Side-chain changes in a nanobody against a putative MipA-family protein

The target is a putative MipA-family protein from Rhodobacterales.

Target sequence: MKIDQMQKMLAGPIVLMLLAGTSAPALAEDQLISGMVGGGLSYGSTFLGSDESEVGFIPLIDLEIGRYGFLNQRGIGLQNSTTLQNGELSYGLGIGYDFEERISKDDARLNGLPDVKAGALATLFMEYDVGRLTYGFEVQRGLSDDGPEGTRAKLYGTYRSQFGNSNRVQVSATPYLALADDAWMDAFFGITGDQALASGLAAFDPGAGLAQAGVTLTGSYALTERTILFTSLDLSTLAGDAKDSSVSFEDTQVSISTGVLFRL

Starting nanobody, numbered sequentially rather than by an antibody scheme: QVKLQQSGGGLVQPGGSLRLSCAASESGSRWATMGWYRQAPGNQRELVATIRSDGSTNYADSVKGRFTISRDNAKNTVYLQMNNLEPGDTAVYYCNLRDEYVGGPRKNYWGQGTQVTVSS

A model of the two together, with the target as the first chain:
Amino acid sequence: MKIDQMQKMLAGPIVLMLLAGTSAPALAEDQLISGMVGGGLSYGSTFLGSDESEVGFIPLIDLEIGRYGFLNQRGIGLQNSTTLQNGELSYGLGIGYDFEERISKDDARLNGLPDVKAGALATLFMEYDVGRLTYGFEVQRGLSDDGPEGTRAKLYGTYRSQFGNSNRVQVSATPYLALADDAWMDAFFGITGDQALASGLAAFDPGAGLAQAGVTLTGSYALTERTILFTSLDLSTLAGDAKDSSVSFEDTQVSISTGVLFRL
Amino acid sequence: QVKLQQSGGGLVQPGGSLRLSCAASESGSRWATMGWYRQAPGNQRELVATIRSDGSTNYADSVKGRFTISRDNAKNTVYLQMNNLEPGDTAVYYCNLRDEYVGGPRKNYWGQGTQVTVSS
Repeated sequence: MKIDQMQKMLAGPIVLMLLAGTSAPALAEDQLISGMVGGGLSYGSTFLGSDESEVGFIPLIDLEIGRYGFLNQRGIGLQNSTTLQNGELSYGLGIGYDFEERISKDDARLNGLPDVKAGALATLFMEYDVGRLTYGFEVQRGLSDDGPEGTRAKLYGTYRSQFGNSNRVQVSATPYLALADDAWMDAFFGITGDQALASGLAAFDPGAGLAQAGVTLTGSYALTERTILFTSLDLSTLAGDAKDSSVSFEDTQVSISTGVLFRL
Repeated sequence: QVKLQQSGGGLVQPGGSLRLSCAASESGSRWATMGWYRQAPGNQRELVATIRSDGSTNYADSVKGRFTISRDNAKNTVYLQMNNLEPGDTAVYYCNLRDEYVGGPRKNYWGQGTQVTVSS
């Protein structure tokens, strides 16, 4: 497995598994870092729209640092929360990294196309948590000339429940919609006339809109107070112009991950 | 929604003892942490002690050796035994339950507060 493809798998599954993700700032326990760290294995598409799958290793980090800091799959940043009616409104911003790549030399069908490279992102999120439900959105925008282009937004809702002896089992389901602007759609799914001639793929000019819709299902089991097993399944489909692109060899995208987390 | 009901507290002479209790209306997750914080007039709220579901504890330096936190998981109740109380321990004591979910939010629940006054 090439390092670049391993990085792609790390970004995709990790982002989707943790978007149900962070909320209220940690209670300050005098300079404690709290949260979970771990790792696991993933199996999923080699790039968005690929019909091929590969196994990868995923590190998992979901940390709160002091009262306002976070380090997780959104990146590193600052967050805060407040009580609103019967729930809790959380919000934050930070600098993340988009590992999603499509490197043309790694797939003969992509010969003649430019690479879609990983790179830094600005991230903004807002969530409302009430009872067993969380509603939220996340906006990410590329920060570098050599990395991700444009802006992508994700709207999601999470239902979660727990059961078993002493609530050892936790489950969640997170339907979501991902939208993107013209720049992002062009970078990932656009094929110019010259690129079409060089690659043999049909030219395609996507517009802004819905790019993907899906659901993440997660289950976890507390082996001990500090050791947790988890499994996550992401089922999604490309939508709109993302679905119609000549680089979209498979609309349905499936990813499964499993691993171990340790509470700090 | 977890509700925390505190009891105990009151007025005691220096060197005396008090025991605080805090009952949660429902169990948290397997990994929920319970604890006690205190706030004296004009000061910020500070940690006193925490206890995890496996019984492991953490204490502020100012109370080590004098205070003992304990937990009854069957009753969803946490206790703080305060011995050798000093005037500096005078504060409103708040119970806390911190809960979290894998891939989900971390939640903090607070009790209503209980006055502890150490005065001769």

All structures and outcomes here are computed predictions, not laboratory measurements.

1. For R52W with N108M, the prediction is impaired binding. In the binder's CDR2, R52 forms a salt bridge with target E225 and a hydrogen bond to the backbone of target L264. Tryptophan keeps only the packing against E225. Binder position 108 makes no stable contact in either form, so the lost arginine is the likelier cause. The starting sequence remains the working design.

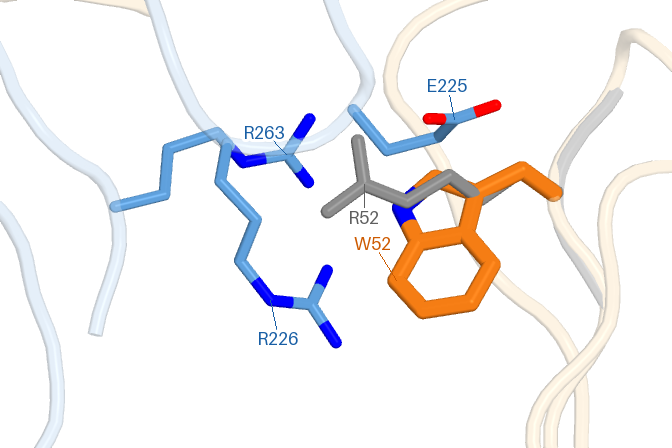
R52W near target E225, R226 and R263, with the old binder laid onto the new pose (old side chain gray, new one orange, target residues blue). Dashes in these pictures mark polar contacts in a single prediction; the description keeps to bonds found in a majority of the models.

2. S53A yields a binder predicted to grip the target about as firmly as the working design. Serine and alanine at this CDR2 position both merely graze target E225, which suggests that the hydroxyl adds little here. The change is not kept.

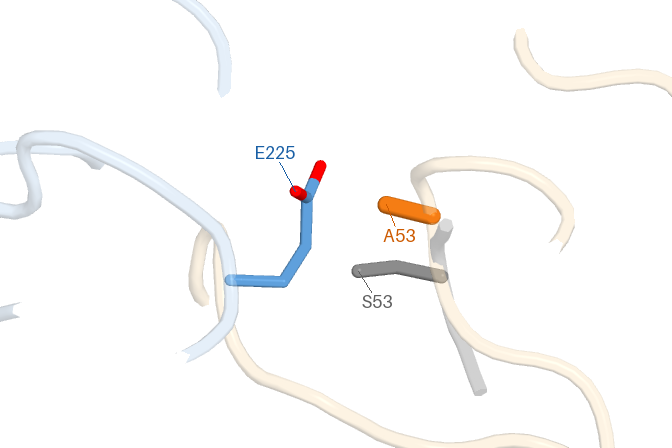
S53A beside target E225.

3. Together, N58R and R98V are expected to make the nanobody bind no differently. In CDR3, valine gives up the hydrogen bond from R98 to target S34 and its salt bridge with target E64. In CDR2, the new R58 gains a salt bridge with target D30. The gain may offset the loss, or neither may matter much. The working design stands.

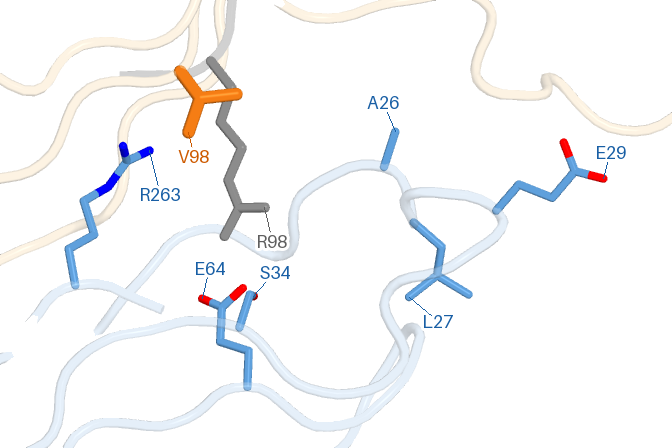
R98V with target residues including S34, E64 and R263.

4. The result for Y101S with P105V is that predicted binding deteriorates. In the working design's CDR3, Y101 lies against target R160, Q162 and Q170, and P105 against target D129 and R160. The variant cannot be placed reliably on the target, so its contacts are unknown. Removing a broad aromatic surface is a plausible cost, but the two changes cannot be separated. Both are dropped.

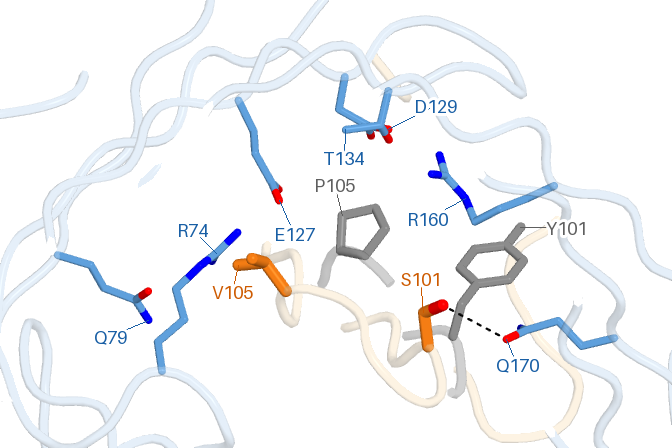
Y101S and P105V with target residues including D129, R160 and Q170.

5. For S29I with R98L, the prediction is greatly impaired binding. S29 in CDR1 lightly brushes target Q162, S166, N167 and Q170, while binder R98 bonds to target S34 and E64. No trustworthy arrangement emerges for the variant. Since variant 3 tolerates losing R98, a bulky nonpolar group at position 29 may fit its polar surroundings poorly, although leucine at 98 could also contribute. Neither change is kept.

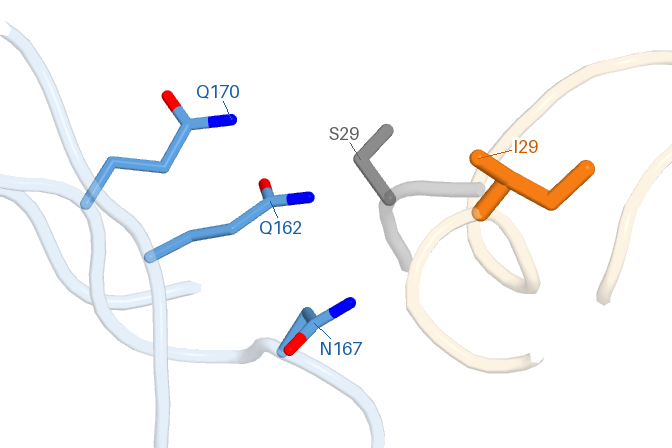
S29I near target Q162, N167 and Q170, with the variant laid onto the earlier design's pose.

6. P105I gives a binder whose modelled grip is about as firm as before. Proline rests on target D129 and R160, whereas isoleucine rests on target T158 and R160. Elsewhere, CDR1 gains hydrogen bonds to target N167 and Q162, while binder V102 loses contacts with target M36, Q170 and I228. These shifts appear to balance, and proline stays.

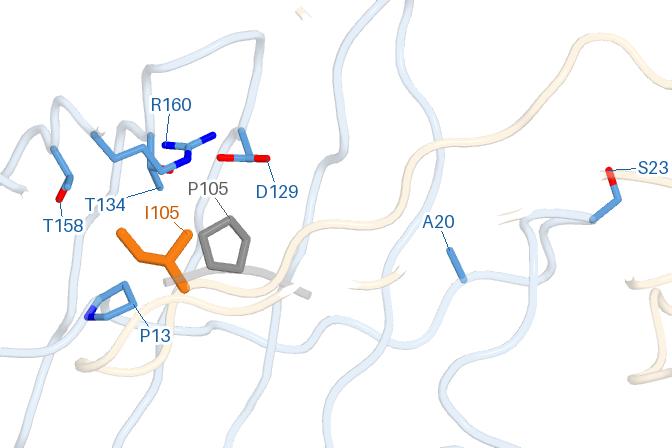
P105I with target residues including D129, T158 and R160.

7. W31L is predicted to make the nanobody bind better. The CDR1 tryptophan packs against target Q170, A222, I228 and R263. Leucine retains I228 and R263, including the backbone hydrogen bond to R263, and exchanges the other two for target E225. A smaller hydrophobic side chain may settle more easily here, though the contacts alone do not explain the gain. L31 enters the working design.

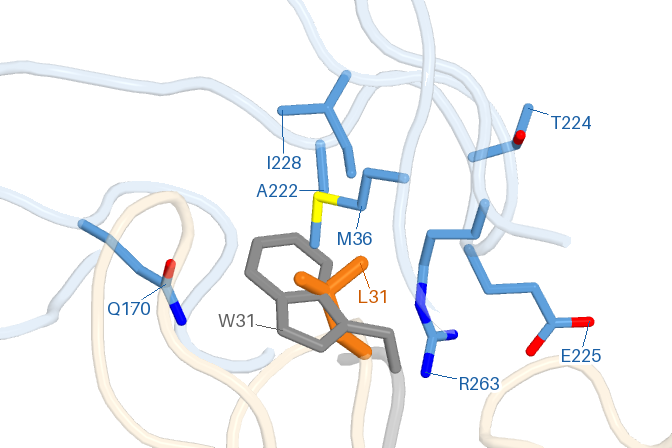
W31L among target Q170, A222, E225, I228 and R263.

8. With L31D and R106K, computed binding deteriorates. Aspartate forms a salt bridge with target R263 but loses leucine's packing against target I228 and R263, along with the backbone hydrogen bond. In CDR3, lysine keeps arginine's salt bridge to target E64 but not its bonds to target D62, perhaps because an amine spans fewer partners than a guanidinium group. Either loss could outweigh the new charge pair, and both changes are discarded.

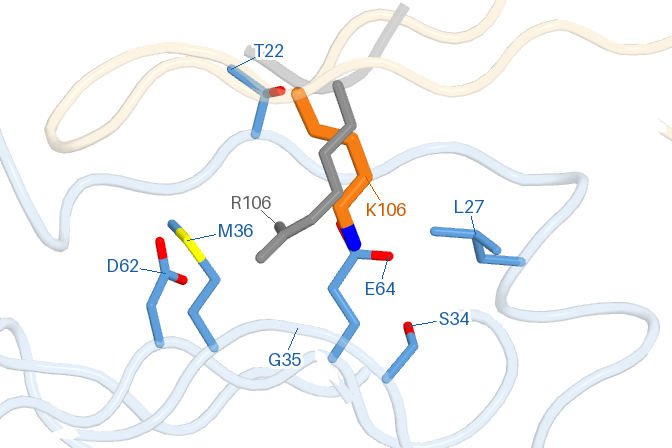
R106K with target residues including S34, D62 and E64.

9. For S29T with Y101V, the prediction is essentially unaltered binding. Threonine, still small and polar, skims the same target residues as serine. Valine keeps tyrosine's contact with target R160 but loses target Q162 and Q170, and binder V102 now packs against Q170. An aromatic ring at 101 therefore seems dispensable in this setting if some packing remains. Neither change is adopted.

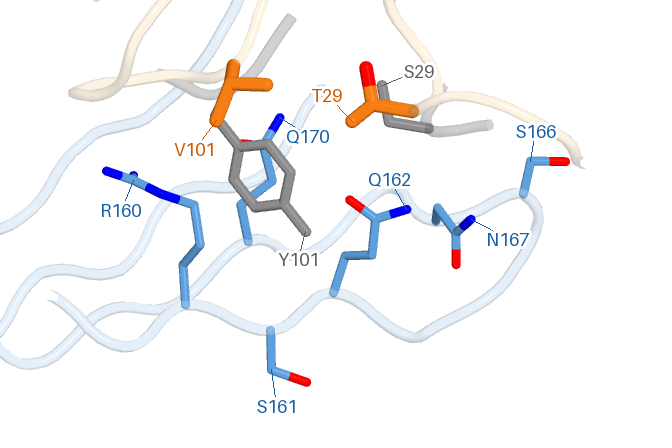
Y101V and S29T near target R160, Q162, S166, N167 and Q170.

10. P105H yields a binder expected to hold the target about as firmly as the working design. Histidine preserves proline's packing against target D129 and R160 and adds hydrogen bonds to both. These may only repay the cost of stripping water from the polar groups, a common reason for new hydrogen bonds to bring no benefit. Proline is retained.

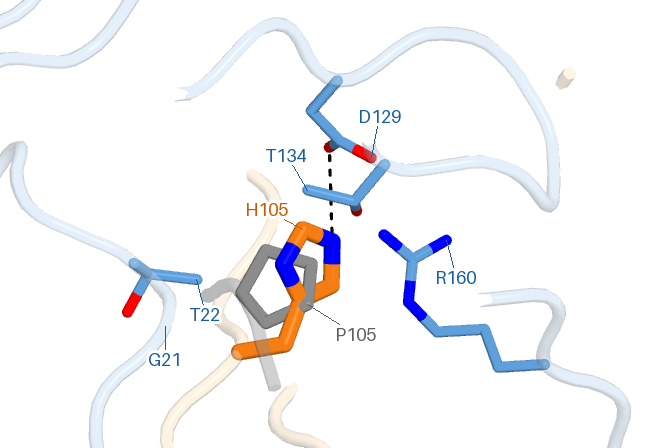
P105H near target D129, T134 and R160.

11. G103F and G104H together make the nanobody bind better in the prediction. The two CDR3 glycines offer almost no contact. F103 now packs against target L60, D62, Q73 and L261, with a backbone hydrogen bond to D62. H104 lies against target R160 and S172 and hydrogen-bonds to S172. The rings appear to fill unused space, one on a partly hydrophobic surface and the other on a polar one. Their separate contributions are unknown, and both are carried forward.

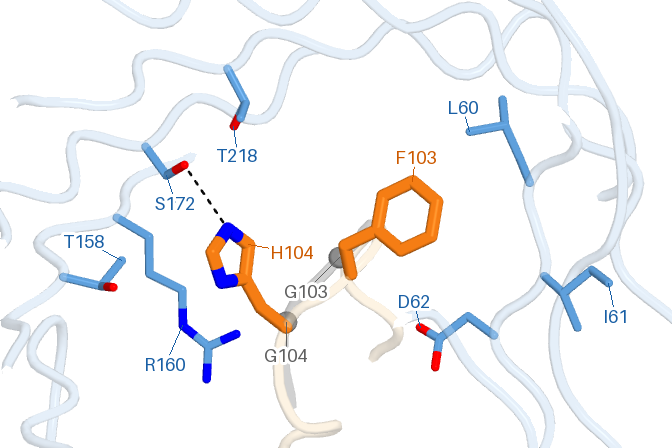
G103F and G104H with target residues including L60, D62, R160 and S172.

12. The result for Y101G with R106L is that predicted binding deteriorates sharply. Glycine loses tyrosine's packing against target R160, Q162 and Q170 and its hydrogen bond to Q162. Leucine cannot replace arginine's hydrogen bond to target S34 or its salt bridge with target E64. Between the two sites, binder H104 also loses hold of target S172, suggesting that the damage spreads through the loop. The working design is unchanged.

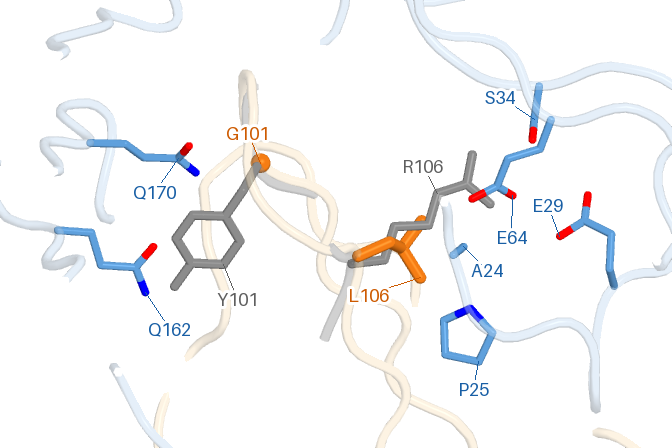
Y101G and R106L with target residues including S34, E64, Q162 and Q170.

13. For G28V with F103D, the prediction is impaired binding. In CDR1, valine loses the backbone hydrogen bond from G28 to target N167, although binder S27 gains one. Aspartate at 103 hydrogen-bonds to target S172 but abandons phenylalanine's contacts with target L60, D62, Q73 and L261. A carboxylate probably suits this patch of leucines and an acid poorly, though the glycine's loss may matter too. Both changes are set aside.

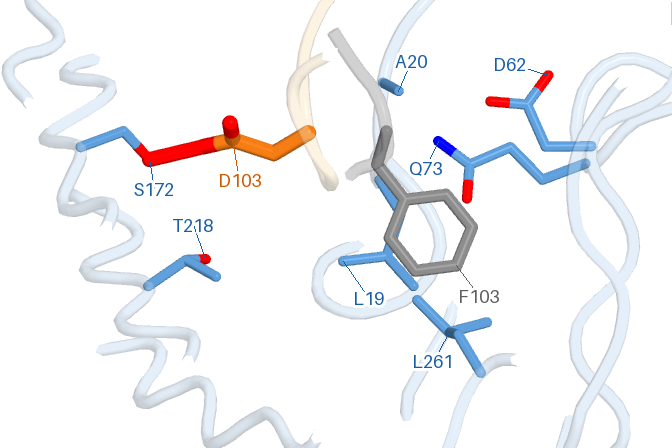
F103D with target residues including D62, Q73, S172 and L261.

14. D54E with P105F yields a binder predicted to grip far less firmly. In CDR2, glutamate sits against target E225 much as aspartate does. Phenylalanine at 105 makes only glancing contact, losing the packing against target D129 and the backbone hydrogen bond to target R160. Binder F103 also parts from target D62, and binder H104 from target R160. Isoleucine and histidine are tolerated at 105 beside two glycines, so this larger ring may disturb a loop that is now fuller. The pair is not kept.

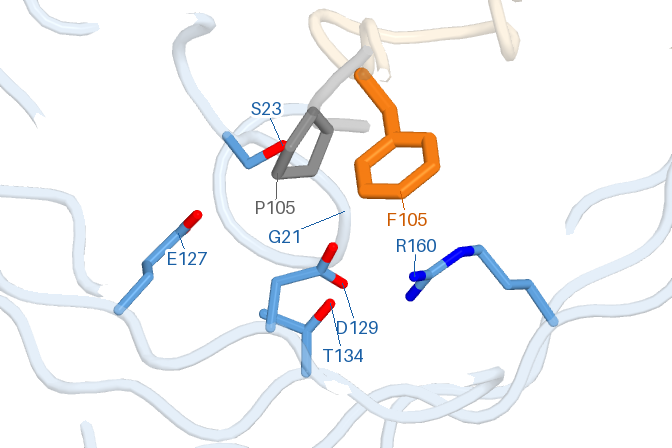
P105F near target E127, D129, T134 and R160.

15. R30Q and D54E are expected to make the nanobody bind better. R30 in CDR1 places a positive charge beside target R168. Glutamine keeps the packing and replaces that likely repulsion with a hydrogen bond. E54 remains near the like charge of target E225, but now hydrogen-bonds with it through backbone groups and reaches target T224, while binder R52 and S56 gain contacts with E225. Neither change is isolated, although the result points to P105F as the main liability in variant 14. Both join the working design.

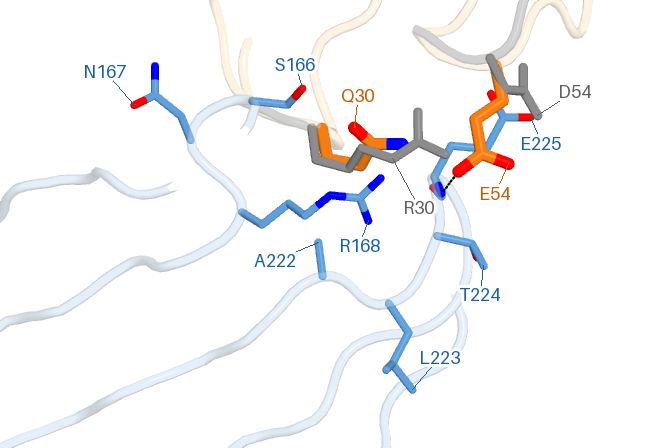
R30Q and D54E near target S166, R168, A222, T224 and E225.

16. With S29P, modelled binding deteriorates severely. Serine packs against target N167, whereas proline lies against target Q162. Binder L31 also loses target A222, and framework residue L47 loses target E29. These modest shifts hardly explain so large a drop. Proline restricts the backbone and lacks an amide hydrogen, so it may disfavor the shape CDR1 needs. Serine stays.

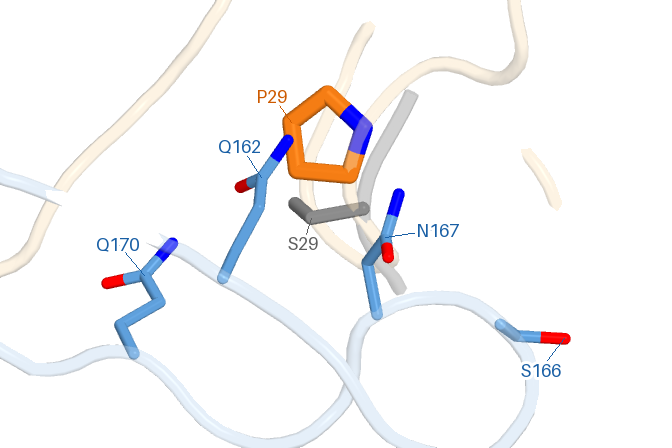
S29P near target Q162, S166, N167 and Q170.

17. For Y101W, the prediction is essentially unaltered binding. Tryptophan covers target R160, Q162 and Q170 as tyrosine does and adds target S161, but lacks the hydrogen bond to Q162. The site seems to accept a larger ring without rewarding it, and tyrosine is retained.

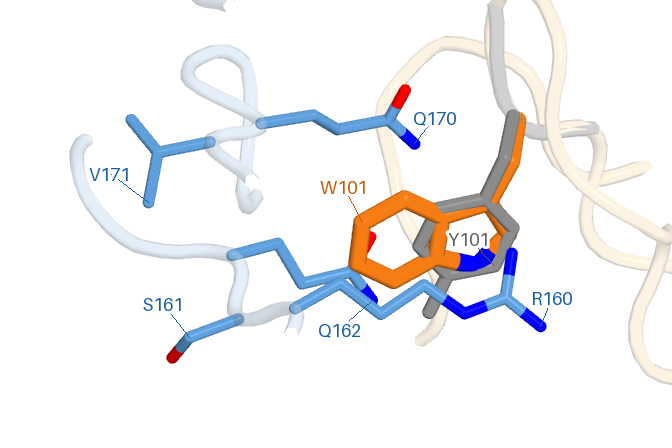
Y101W near target R160, S161, Q162 and Q170.

The best design overall is variant 15, which carries R30Q, W31L, D54E, G103F and G104H. It is predicted to bind far better than the starting nanobody, and its interface is modelled with confidence.

Final sequence: QVKLQQSGGGLVQPGGSLRLSCAASESGSQLATMGWYRQAPGNQRELVATIRSEGSTNYADSVKGRFTISRDNAKNTVYLQMNNLEPGDTAVYYCNLRDEYVFHPRKNYWGQGTQVTVSS

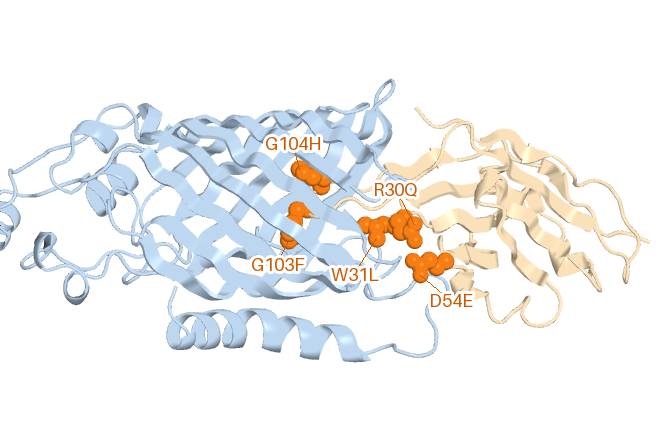
The whole final complex, with the target pale blue, the binder pale orange and the side chains that differ from the start as orange spheres.

The predictions favor a CDR3 that covers the target's strands with well-matched side chains. Binder V102 and F103 supply hydrophobic contact with target M36, L60, F230 and L261, while H104 offers a polar ring to target R160 and S172. Binder position 101 seems to need enough bulk to pack against target R160, as tyrosine, tryptophan and valine do. Proline serves well at 105, and the positive charges of binder R106 and K107 meet target E64 and D129.

In CDR1, the predictions favor glycine at 28, a small polar residue at 29, a neutral hydrogen-bonding residue at 30 beside target R168, and leucine at 31 against target I228 and R263. In CDR2, they favor R52, E54 and S56 gathered around target E225.

The clearest thing to avoid in the binder is proline at 29. Other warnings come from paired changes and are less certain: isoleucine at 29, aspartate at the hydrophobic positions 31 and 103, glycine or serine at 101, phenylalanine at 105, and replacement of the arginines at 52 and 106.